The surface that this minibinder covers on acyl carrier protein from Planctomycetota is mostly helical, with valine, methionine, alanine, phenylalanine and leucine side chains set among acidic ones. Every structure and outcome described here is computed, and none is measured.

Target sequence: MDNPSQLANLEAAESKIIEYLKKIVGGAPRPDDSLAVLGVDSVAMAELTFELEKQFSIQIDDDILDVDTIRELTHYVLSRQKQ

Starting binder, 69 residues: PPPPSEEEERNRAVLRIFLLLIKKAKRQGGPDPESLRFIELARDKAIEAFRDDPEALEVIFDAYADLLQ

Predicted starting complex, target first:
């Protein structure tokens, strides 16, 4: 069960991820946008995982390849953040 | 030993994504054309990044060759 503190953490992480994606692919990425539709190829994905591991102190695994949208990416990142 | 530089960490991220894409394609019974394109893009980037590392290059070429069997 999510509480207000957890919702604020989700929104903050999502905003930061959108900032990184804007630097990589440009435009105005939104939470419901698909990474594939935004043009994130395998090289861009590698850059993204490097930034995510550093900024959120996480370790990326193969589940990241099943992430579709920015919202889903944010949930993935937060689920790994305890590591 | 000294900690890895940012460049080394970025290079390892490319190799990791390449290997993860290979792993996923194998689970799905082989790559479709879009997946193969992503794999080959990551492969080419990893080859450039690890050009002076024969052990890493062997891993890259072996994984790619195994996928295509």
């Amino acid at each position: 069960m999510d509480n207000p503190s957890q919702l604020a953490n989700l929104e903050a992480a999502e905003s930061k991820i959108i900032e990184y994606l804007k630097k990589i692919v440009g435009g105005a990425p939104r939470p419901d946008d698909s990474l594939a539709v935004l043009g994130v190829d395998s090289v861009a994905m590698a850059e993204l995982t490097f930034e995510l591991e550093k900024q959120f102190s996480i370790q990326i695994d193969d589940d990241i390849l099943d992430v579709d949208t920015i919202r889903e990416l944010t949930h993935y990142v937060l689920s790994r953040q305890k590591q | 030993p000294p900690p890895p530089s940012e460049e080394e960490e970025r290079n390892r991220a490319v190799l990791r994504i390449f290997l993860l894409l290979i792993k996923k394609a194998k689970r799905q019974g082989g790559p479709d054309p879009e997946s193969l394109r992503f794999i080959e893009l990551a492969r080419d980037k990893a080859i450039e990044a690890f050009r002076d590392d024969p052990e890493a290059l062997e891993v890259i070429f072996d994984a790619y060759a195994d996928l295509l069997q």

The binder's first helix runs from target Phe50 past Ala46 to Leu65, forming salt bridges along the way. Its second helix covers target Asp41, Ser42 and Val43. Each step modifies the best design so far and is judged against it.

Step 1 pairs E9Q with L41M, and predicted binding is reduced. In the first helix, binder Gln9 rests on target Phe50 as the glutamate did, and in the second, Met41 keeps the leucine's contacts with target Asp41 and Val43. Binder Phe38 loses its packing against target Ser42, which may contribute, but neither substitution can be singled out.

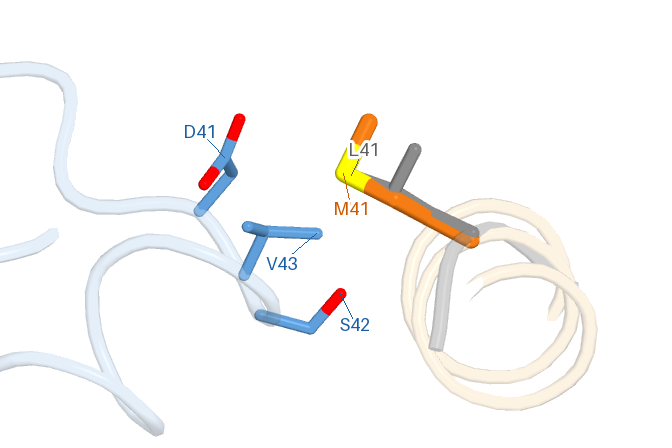
L41M beside target Asp41, Ser42 and Val43, with the old side chain in gray, the new one in orange and target residues in blue. Throughout, dashed lines are the polar contacts of just the one model drawn; the text goes by what most predictions agree on, which may be fewer bonds.

Step 2, A42I, is predicted to diminish binding sharply. Binder Ala42 forms a backbone hydrogen bond to target Ser42, whereas the variant cannot be placed reliably on the target. The branched side chain may be hard to accommodate among its present neighbors.

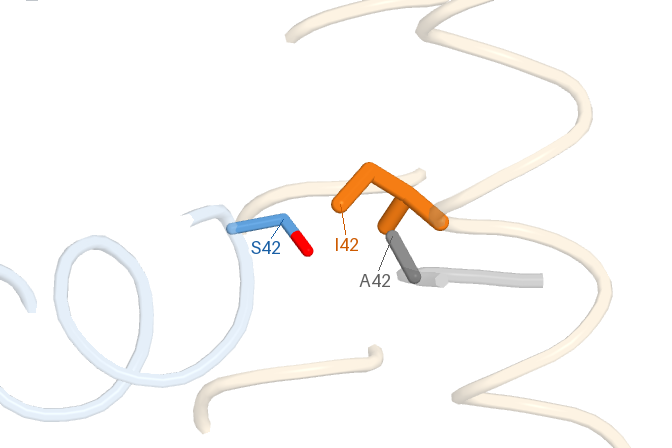
A42I beside target Ser42.

In step 3, R10F underperforms in silico. Binder Arg10, in the first helix, lies against target Phe50 and forms salt bridges with Glu47 and Glu51. Phenylalanine touches target Ala46, Glu47 and Phe50 instead, and binder Arg27 gains a salt bridge to target Asp66. A nonpolar ring may be a poor neighbor for the two glutamates.

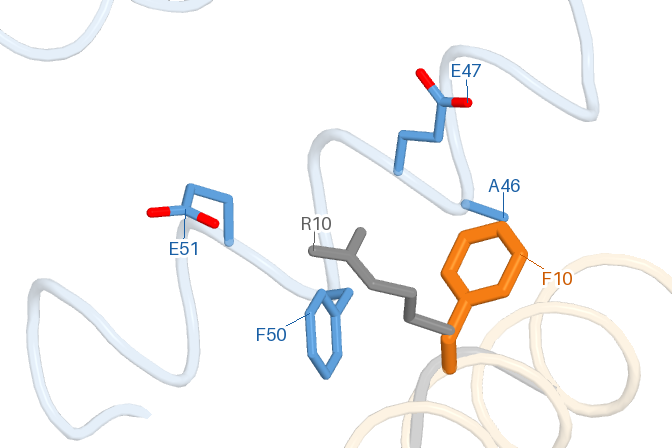
R10F with target Ala46, Glu47, Phe50 and Glu51.

Step 4 combines E6N and L41W and is strongly disfavored by the calculation. Asparagine lacks the charge that pairs binder Glu6 with target Lys54, and tryptophan adds considerable bulk beside target Asp41 and Val43. Either could be responsible, since no dependable model of the complex emerges.

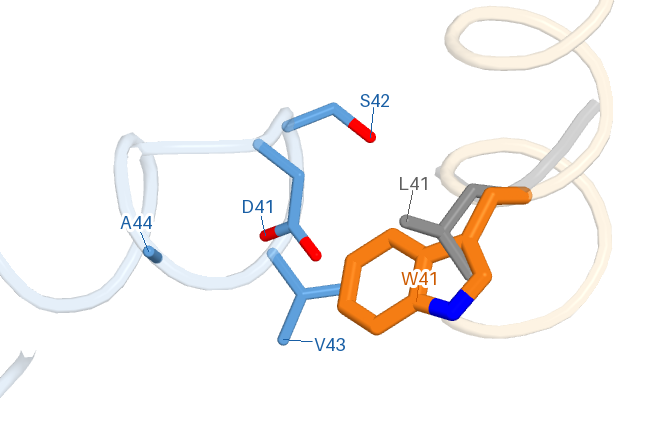
L41W, laid onto the earlier design's pose, with target Asp41, Ser42, Val43 and Ala44.

Step 5, V14Y, is expected to enhance affinity. Binder Val14, in the first helix, touches only target Ala46. Tyrosine keeps that contact and extends to target Glu47, both packing against it and forming a hydrogen bond. The longer reach and polar tip probably outweigh the loss of binder Ala13's contact with Ala46. V14Y is carried forward.

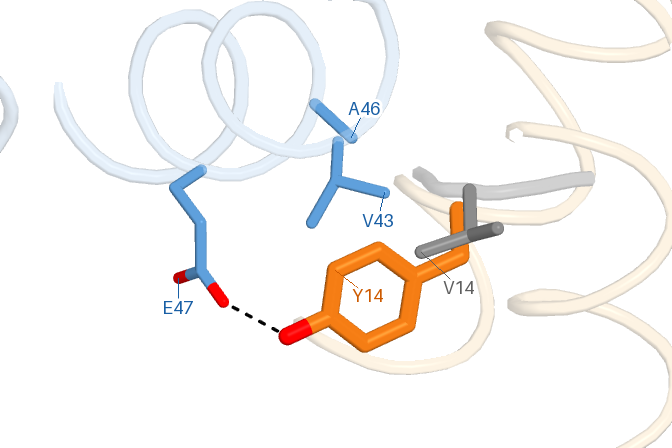
V14Y with target Val43, Ala46 and Glu47.

With S5T in step 6, predicted binding is essentially unchanged. Neither serine nor threonine at this binder loop position makes lasting contact with the target. Elsewhere, binder Ala13 regains target Ala46, while binder Arg10 loses its salt bridge to target Glu47. The substitution is not kept.

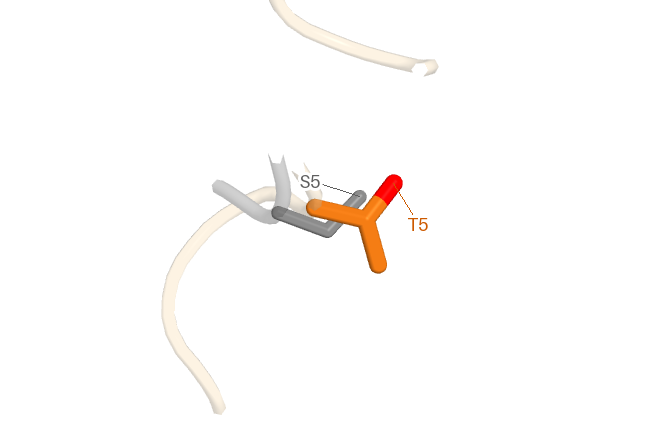
S5T, with no target residue close enough to be drawn.

Step 7 joins R10N to the reversal Y14V, and predicted binding is greatly reduced. Binder Asn10 only grazes target Glu47, giving up the arginine's salt bridge there and its contact with Phe50, while binder Val14 again reaches only target Ala46. The salt bridge from binder Glu6 to target Lys54 also disappears. Losing the tyrosine probably accounts for part of the drop, given step 5.

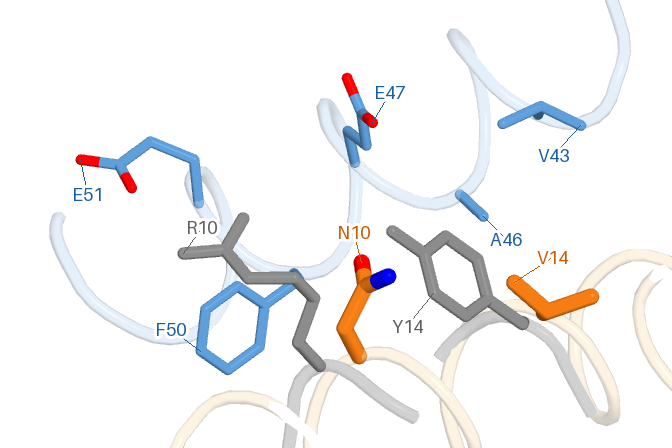
Y14V and R10N with target Val43, Ala46, Glu47, Phe50 and Glu51.

Step 8 introduces F38Q with A42I, and predicted binding is improved. Like the phenylalanine, binder Gln38 lies against target Asp41 and makes a backbone hydrogen bond to Ser42, but it adds hydrogen bonds to both the backbone and side chain of that serine. Binder Ile42 exchanges the alanine's backbone hydrogen bond for packing against target Ser42 and Val43.

A42I alone is strongly disfavored in step 2, so its effect appears to depend on context. A flexible glutamine one helical turn away may leave room that phenylalanine does not, although the binder now also carries Tyr14. Both substitutions are kept.

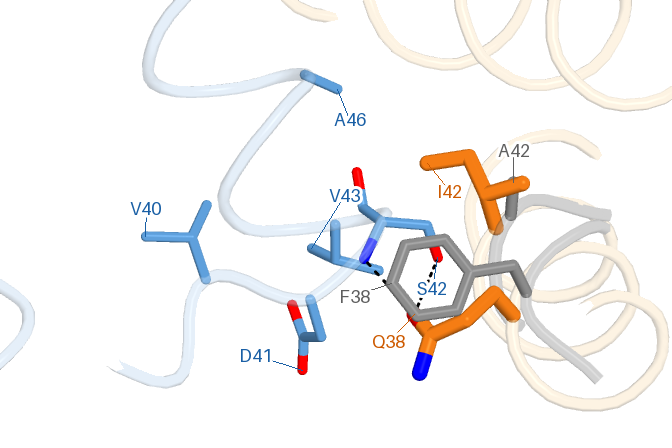
F38Q and A42I with target Val40, Asp41, Ser42, Val43 and Ala46.

In step 9, L15A and L20M leave predicted binding about the same. Binder position 15 has no steady contact with either side chain. Binder Met20 retains the leucine's contact with target Asp62 but trades Leu65 for Asp61. Binder Ile17 regains target Met45, and binder Lys24 its salt bridge to target Asp66, without a clear net benefit. Neither substitution is adopted.

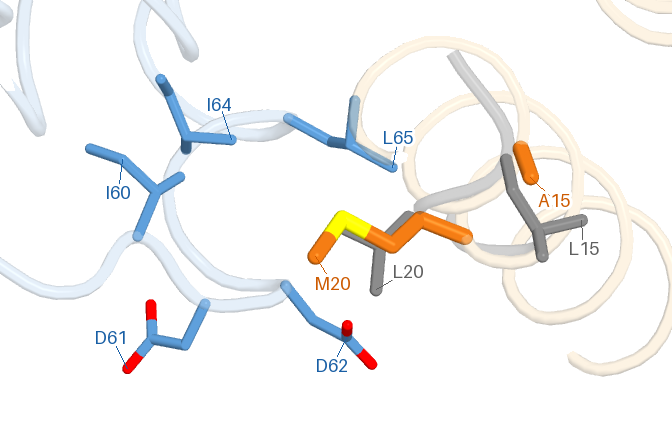
L20M and L15A with target Ile60, Asp61, Asp62, Ile64 and Leu65.

Step 10, K23F with K45Q, is expected to reduce affinity markedly. Binder Lys23 normally pairs with target Asp62, and binder Lys45 rests on target Val43. Replacing a positive charge with a nonpolar ring beside an aspartate is plausibly costly, but the variant's position on the target is too uncertain to show this, and the substitutions are not tested separately.

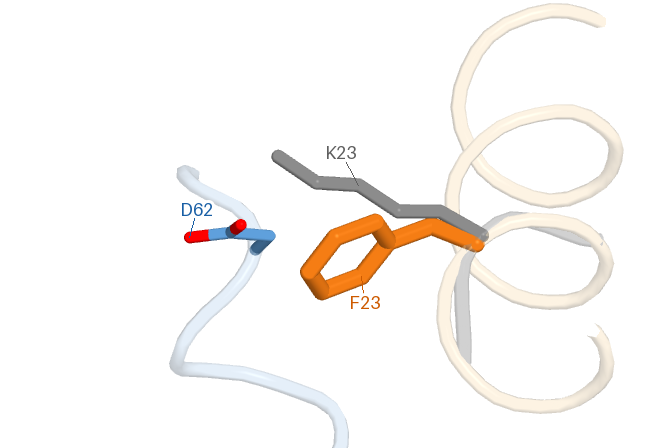
K23F, laid onto the earlier design's pose, beside target Asp62.

For R10K with R16V in step 11, the calculation shows no clear preference. Binder Lys10 still touches target Glu47 and Phe50, though without a salt bridge. Binder Val16 loses the arginine's bridge to target Glu53 and merely brushes Ile60. These two bridges seem dispensable here, perhaps because water competes well for exposed charges. The best design so far keeps both arginines.

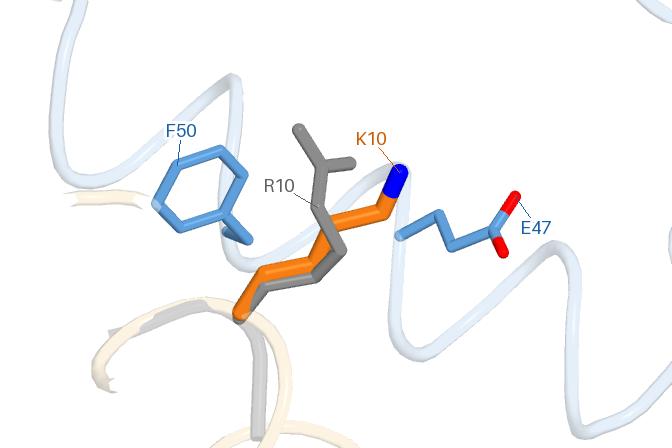
R10K with target Glu47 and Phe50.

Step 12 combines I17Y and L20M and outperforms the best design so far in silico. Binder Ile17 touches only target Ala46, whereas Tyr17 spreads across Ser42, Met45, Ala46 and Leu65. Binder Met20 preserves the leucine's contacts with target Asp62 and Leu65. Binder Arg16 gains a hydrogen bond to target Thr49, while binder Arg10 loses its bridge to target Glu47 and binder Ala13 loosens from target Ala46. The ring's broad coverage is a likely source of the gain, although I17Y is not tested alone. Both substitutions are carried forward.

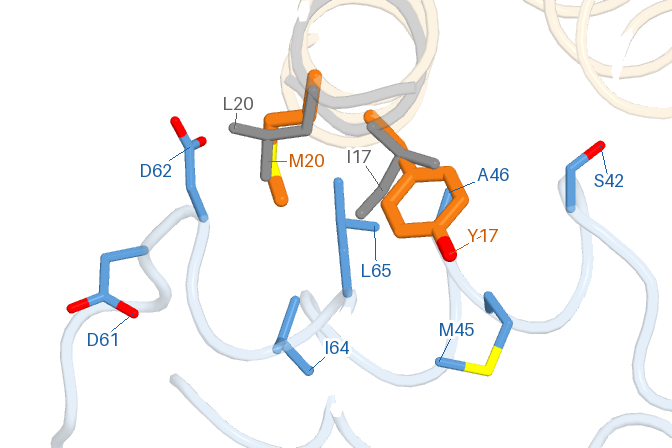
I17Y and L20M with target residues including Ser42, Met45, Ala46, Asp62 and Leu65.

In step 13, E6W and M20I are predicted to diminish binding. Binder Trp6 still touches target Phe50 but cannot form the salt bridge with Lys54, and binder Ile20 keeps target Leu65 but loses Asp62. Binder Arg16 also loses its hydrogen bond to target Thr49. New packing by binder Ala13, Arg16 and Lys23 apparently fails to compensate.

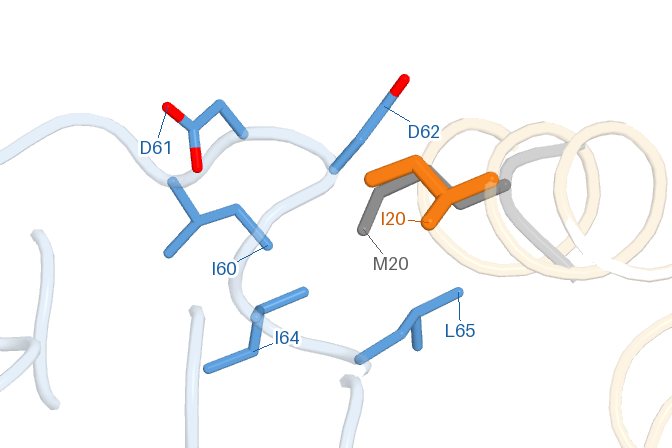
M20I with target Ile60, Asp61, Asp62, Ile64 and Leu65.

Step 14, A13V with R16Q, is disfavored by the calculation. Binder Val13 presses against target Ala46, Thr49 and Phe50, which alanine only skims. Binder Gln16 gives up the arginine's bonds to target Thr49 and Glu53, instead touching Ile60 and hydrogen bonding to its backbone. Either the added bulk or the rearranged polar contacts could be the cause.

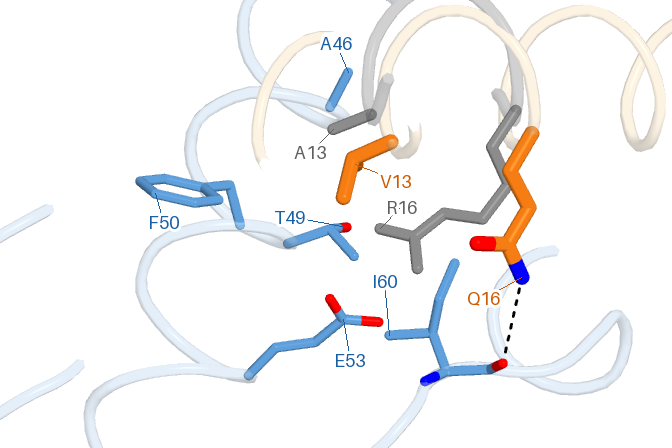
A13V and R16Q with target Ala46, Thr49, Phe50, Glu53 and Ile60.

Step 15 makes A13L alone, and predicted binding is reduced. Leucine turns the alanine's light contact into packing against target Thr49 and Phe50, but binder Arg16 loses its hydrogen bond to Thr49 and binder Leu41 parts from target Val43. A larger side chain here may shift the binder enough to disturb contacts elsewhere.

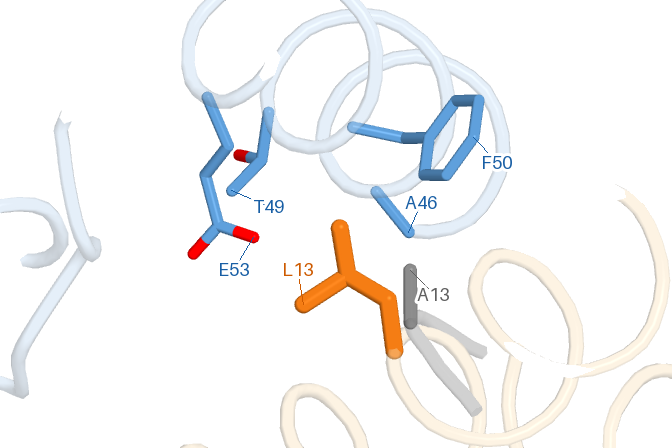
A13L with target Ala46, Thr49, Phe50 and Glu53.

Step 16, E9S with R10Q, leaves expected affinity about where it was. Binder Ser9 and Gln10 both lie against target Phe50, as their predecessors do, which suggests that this contact needs no charge. Neither is retained.

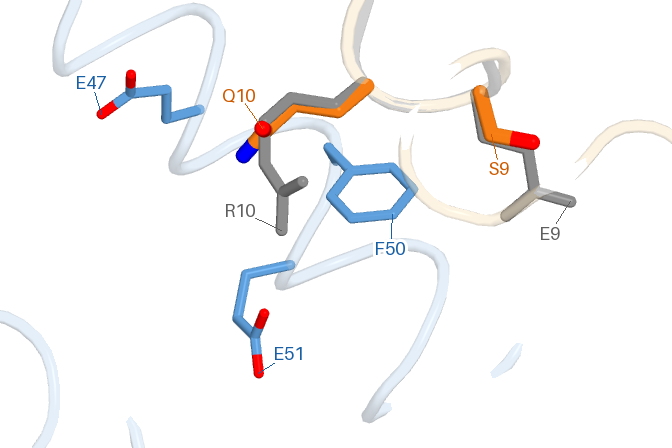
R10Q and E9S with target Glu47, Phe50 and Glu51.

The best design overall is that of step 12, carrying V14Y, I17Y, L20M, F38Q and A42I. Its interface is modelled with confidence, and its predicted binding is greatly improved over the start.

Final sequence: PPPPSEEEERNRAYLRYFLMLIKKAKRQGGPDPESLRQIELIRDKAIEAFRDDPEALEVIFDAYADLLQ

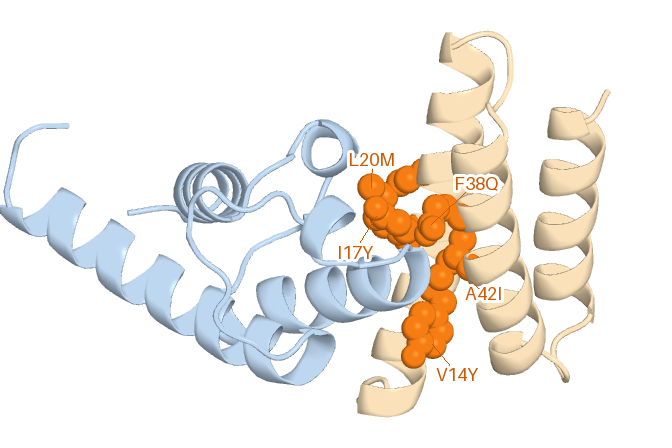
The whole final complex, with the target in pale blue, the binder in pale orange and side chains that differ from the start as orange spheres.

Against this target, the predictions favor tyrosines in the middle of the binder's first helix: one at position 14 to hydrogen bond with target Glu47, and one at 17 to span target Ser42, Met45, Ala46 and Leu65, accompanied by methionine at 20. In the second helix, they favor a hydrogen-bonding glutamine at 38 together with a nonpolar isoleucine at 42, covering target Asp41 through Val43.

The favored design also retains binder Glu6 and Lys23 opposite target Lys54 and Asp62, and binder Leu41 and Lys45 against target Val43, although these are varied only in paired substitutions. Binder positions 9 and 10 tolerate some other polar side chains. The predictions argue against phenylalanine at 10, enlarging Ala13, and adding isoleucine at 42 to an otherwise unchanged starting design.